Biochemist: At the centre of this site is a target arginine, with an antibody glutamate and lysine both close by. The target is a GatB/YqeY domain-containing protein from Prevotella: MIHAQIDELIRNAMKAHENDKRDVLRLIKTEFLKYNTSKEGAGKEMDEEKEFAILKKMVAQRQDAIAQYNKANRPELAEKERKELDIISGFLPAVPTEEELTACAKSVIEARPEANMGIIIKEVKAQLPMADGKTLAGIVRGLLN

The starting binder is this antibody Fv: VH: EVQLQQSGPELVQPGASVKISCKTSGYDFTSSIIHWVKQSHGKSLEWIGGIRTLFDKTSYKQSFKDKATLTVDKSSSTAYMELNSLTSEDSAVYYCATGTLKYWGQGTLVTVSA VL: DILLTQSPAILSVSPGERVSFSCRASQSVGNNLHWFQQRINGSPRLLIEYTSALVSGIPSRFSGSGSGTDFTLTINSVESEDIADYYCQQDYNGRPTFGSGTKLEIK

Structural biologist: That arginine is R82. Bare residue names belong to the target, while the binder's carry HC or LC for heavy or light chain, each numbered sequentially. Every complex here is modelled, and every outcome is a prediction, not a measurement. Each variant builds on the best design so far, the template.

Biochemist: What comes of LC S56D with LC Y92W? The serine rests against P75, and the tyrosine hydrogen-bonds to D132.

Structural biologist: Predicted affinity is about level, so the template stays. The aspartate still meets P75, and the tryptophan lies against D132 without the hydrogen bond. LC R95 also loses its bond to the V95 backbone, suggesting that neither bond is essential.

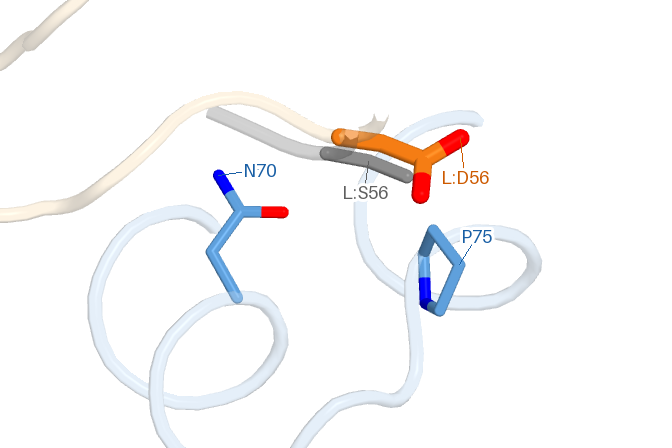
LC S56D near N70 and P75, with the old side chain gray, the new one orange and target residues blue. Dashes in these pictures mark polar contacts in a single prediction; a bond that most other predictions lack is treated as absent in the text.

Biochemist: And HC I33E with HC K102P? The isoleucine touches S89, while the lysine lies along R82 and forms a salt bridge with E79.

Structural biologist: The predicted effect is strongly negative, and no reliable pose emerges. Proline cannot keep the salt bridge and may distort CDR-H3, but the new glutamate could also be responsible.

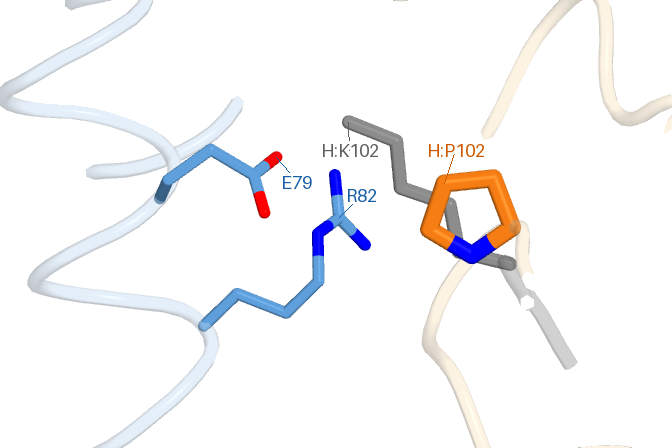
HC K102P laid onto the template's pose, beside E79 and R82.

Biochemist: In CDR-L3, LC N93 contacts V95, and their backbones share a hydrogen bond. What does LC N93G do?

Structural biologist: It is predicted to boost binding and enters the template. The backbone bond survives without the packing, so the side chain appears dispensable. Glycine may let the loop settle more comfortably.

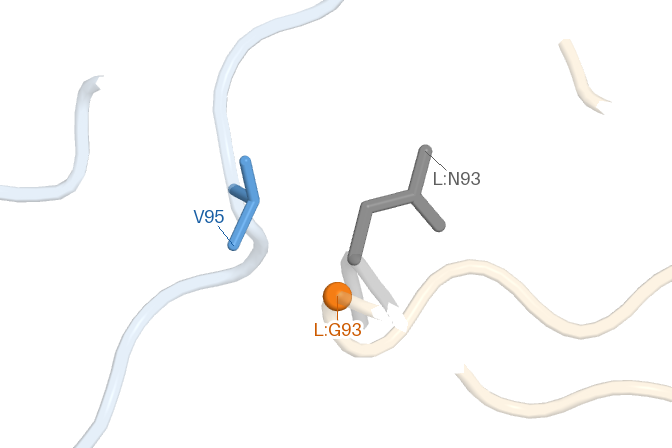
LC N93G beside V95.

Biochemist: Framework residue LC E49 hydrogen-bonds to N70 and makes a salt bridge with R82. How does LC E49H fare?

Structural biologist: By the model, it is far less likely to bind. Its placement is uncertain, but a mostly neutral histidine presumably cannot replace the negative charge facing R82.

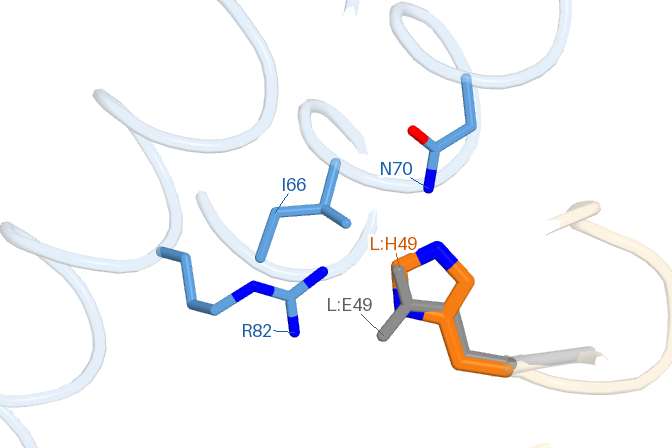
LC E49H laid onto the template's pose, with I66, N70 and R82.

Biochemist: HC G99, in CDR-H3, only grazes D86. What about HC G99L?

Structural biologist: The modelled interface improves, and this becomes the template. Leucine nestles against R82, K83 and D86, probably filling space that glycine leaves empty. HC I33 gains contacts with D86 and G90, while HC Y27 lets go of D86.

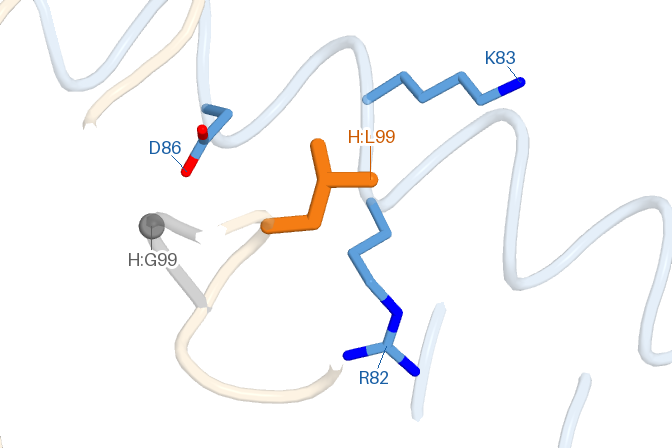
HC G99L with R82, K83 and D86, the old binder laid onto the new pose.

Biochemist: Take HC T100V with LC V55I. The threonine hydrogen-bonds to R82 and touches L85; the light-chain valine hardly reaches N70.

Structural biologist: Predicted affinity falls. HC V100 keeps the L85 contact but has no hydroxyl for R82, and LC I55 only brushes N70 and R82. The missing hydrogen bond is a plausible cause, though the substitutions are not separated.

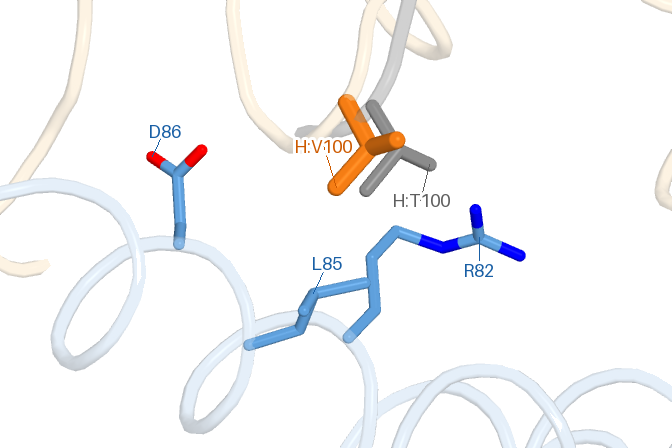
HC T100V among R82, L85 and D86.

Biochemist: What if LC E49H comes with LC S56A, changing the partner of N70 and R82 along with that of P75?

Structural biologist: The modelled interface deteriorates sharply. The pose shifts, histidine meets R82 without a salt bridge, and alanine makes no lasting contact. A new salt bridge from HC D28 to K21 does not compensate. Since LC E49H is damaging alone, it probably explains much of this.

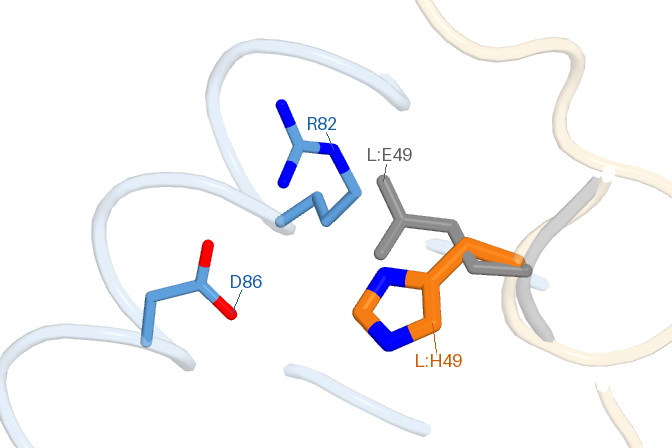
LC E49H with R82 and D86, the old binder laid onto the new pose.

Biochemist: How about HC D28Y with HC L99F? The aspartate skims E18, D20 and K21, and the leucine sits against R82, K83 and D86.

Structural biologist: The pair is predicted to diminish binding greatly. Tyrosine rests on D20, and phenylalanine keeps leucine's partners, adding a hydrogen bond from its backbone to D86. However, HC I33 stops packing against D86 and G90. The ring may be too bulky, though the tyrosine could share the blame.

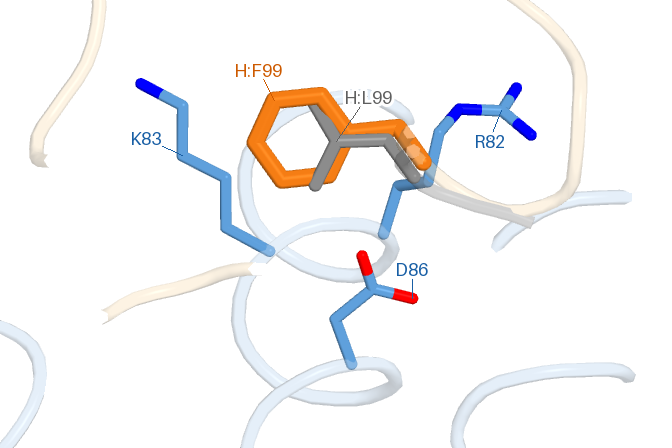
HC L99F beside R82, K83 and D86.

Biochemist: And HC L99I alone, facing those same residues?

Structural biologist: Predicted affinity falls steeply. Isoleucine still touches R82, K83 and D86, so its own contacts don't explain the drop. Branching next to the backbone may nudge the binder: HC I33, HC L54 and HC F55 lose packing against D86, K21 and L9, respectively.

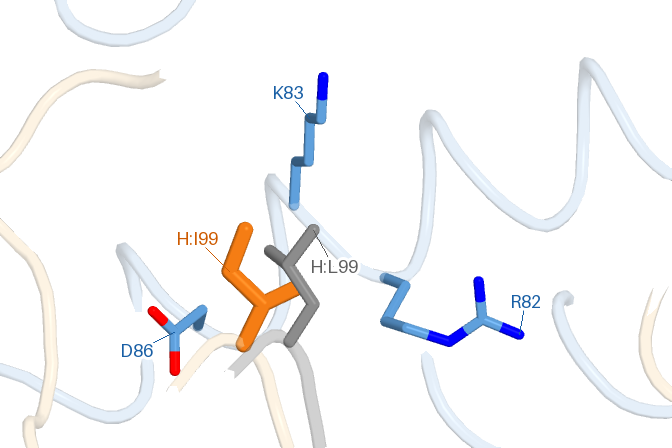
HC L99I beside R82, K83 and D86.

Biochemist: Suppose HC D28Y, on the fringe near K21, is paired with HC R52L. That arginine contacts G90 and hydrogen-bonds to the L92 backbone.

Structural biologist: The model makes this variant much less likely to bind, with no dependable pose to inspect. Both variants carrying HC D28Y fare badly, but neither isolates it.

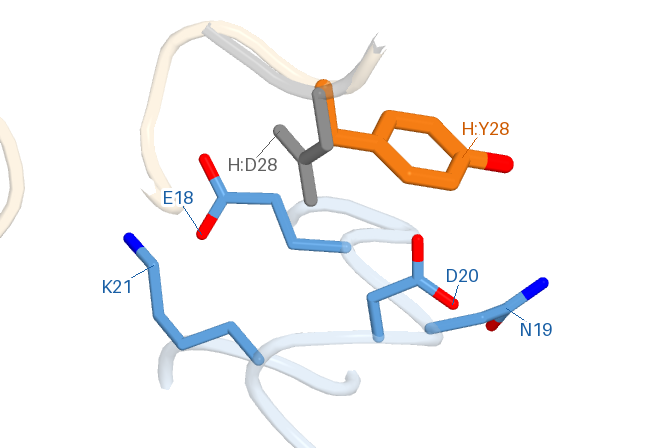
HC D28Y laid onto the template's pose, near E18, N19, D20 and K21.

Biochemist: What of HC K102V with HC Y103W? The lysine pairs with E79 but sits near the like charge of R82, and the tyrosine hydrogen-bonds to E79.

Structural biologist: The predicted effect is large and negative. Valine touches R82 and tryptophan retains a hydrogen bond to E79, but the salt bridge is gone. That attraction may outweigh any repulsion from R82, although the lysine is never changed alone.

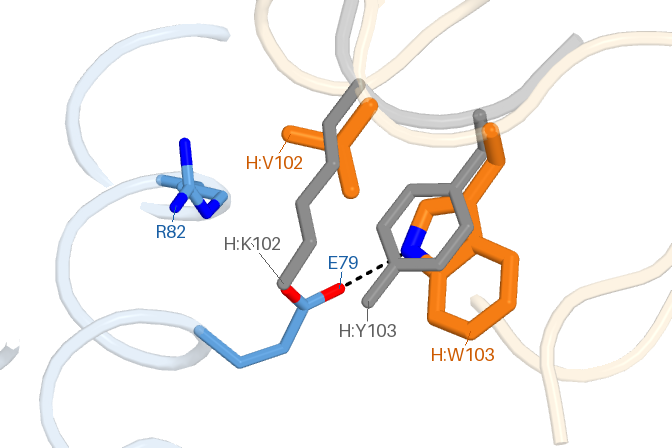
HC K102V and HC Y103W with E79 and R82.

Biochemist: In CDR-H2, what follows from HC R52Q with HC F55M? The arginine meets G90 and the L92 backbone; the phenylalanine lies against L9 and F91.

Structural biologist: Predicted affinity rises, and both substitutions join the template. Glutamine keeps G90 but gives up the L92 bond, while methionine holds L9 and F91. HC L54 now reaches L9, HC K57 bonds to the F91 backbone, and the HC L99 backbone bonds to D86, though some CDR-H1 contacts lapse. Less bulky side chains may seat the loop better on this hydrophobic patch; neither can be credited alone.

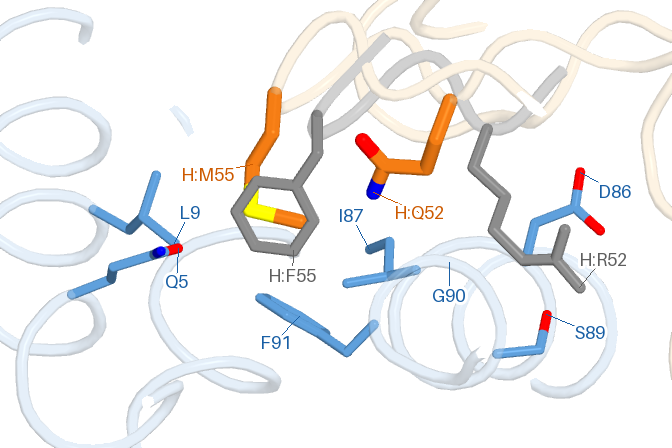
HC R52Q and HC F55M with target residues including L9, G90 and F91.

Biochemist: HC T100 now touches and hydrogen-bonds to R82, with its backbone bonded to D86. What does HC T100Y give?

Structural biologist: The modelled interface deteriorates. Tyrosine lies against L85 and D86 and bonds to S89, but leaves R82. The valine variant also lacks the R82 hydrogen bond, which suggests that a small hydroxyl-bearing residue suits this spot.

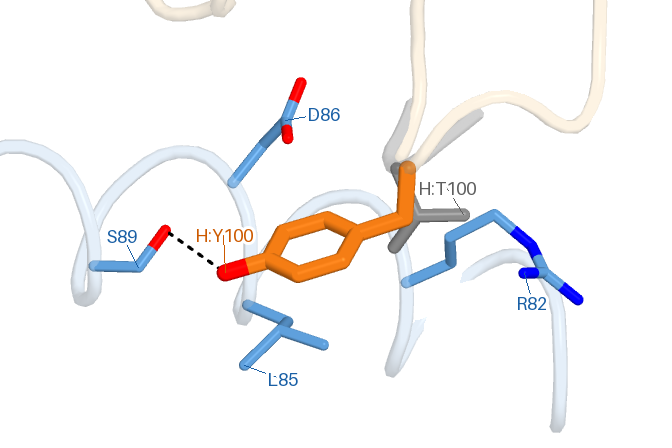
HC T100Y among R82, L85, D86 and S89.

Biochemist: LC A53 sits against A67. What happens with LC A53S?

Structural biologist: The predicted effect is neutral, and the template keeps alanine. Serine holds the A67 contact and adds a hydrogen bond to N70, perhaps merely replacing one with water.

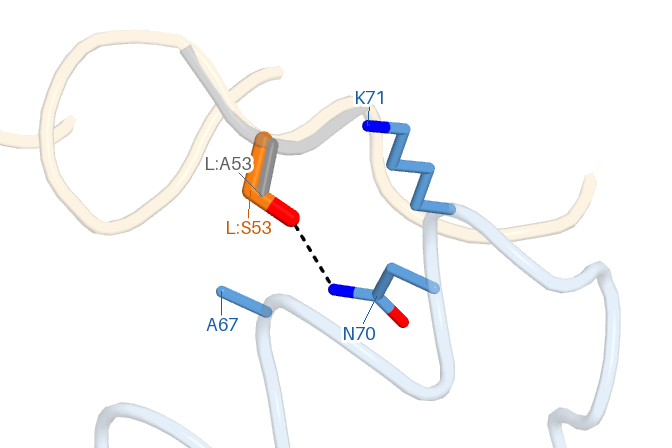
LC A53S near A67, N70 and K71.

Biochemist: And HC K57S, where the lysine hydrogen-bonds to the F91 backbone?

Structural biologist: Predicted affinity hardly moves, so lysine stays. Serine loses that bond and scarcely reaches G90. The bond may be worth little, or be offset by new contacts from HC T30 to K21 and LC Y50 to A67.

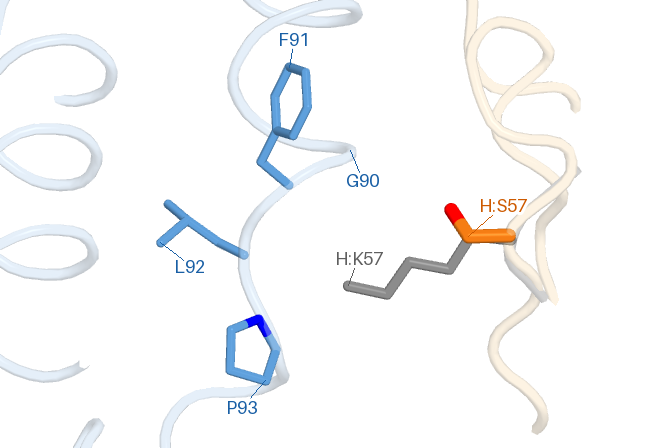
HC K57S near G90, F91, L92 and P93.

Biochemist: Which design comes out best overall?

Structural biologist: The one carrying LC N93G, HC G99L, HC R52Q and HC F55M. Its interface is confidently modelled, and it is predicted to be far better than the start: VH: EVQLQQSGPELVQPGASVKISCKTSGYDFTSSIIHWVKQSHGKSLEWIGGIQTLMDKTSYKQSFKDKATLTVDKSSSTAYMELNSLTSEDSAVYYCATLTLKYWGQGTLVTVSA VL: DILLTQSPAILSVSPGERVSFSCRASQSVGNNLHWFQQRINGSPRLLIEYTSALVSGIPSRFSGSGSGTDFTLTINSVESEDIADYYCQQDYGGRPTFGSGTKLEIK

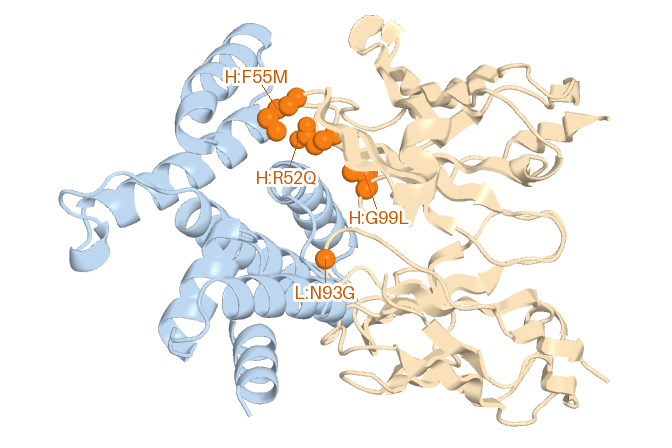
The final complex, with the target pale blue, the binder pale orange and side chains that differ from the start as orange spheres.

Biochemist: So what does this target want from a binder?

Structural biologist: The predictions favor a close fit around the helix bearing R82: an acid at LC 49 and a small hydroxyl at HC 100 for R82 itself, a positive charge at HC 102 for E79, and leucine at HC 99 against R82, K83 and D86. Further along, they favor glutamine at HC 52 together with a flexible hydrophobic methionine at HC 55, covering G90, F91 and L9, and glycine at LC 93 against the V95 backbone.

They argue against histidine at LC 49, isoleucine at HC 99 and tyrosine at HC 100. Paired substitutions also cast doubt on removing HC K102 or placing aromatic rings at HC 28 and HC 99. Peripheral positions such as LC 53 and HC 57 seem more forgiving, and a hydrogen bond gained or lost there changes little in the predictions.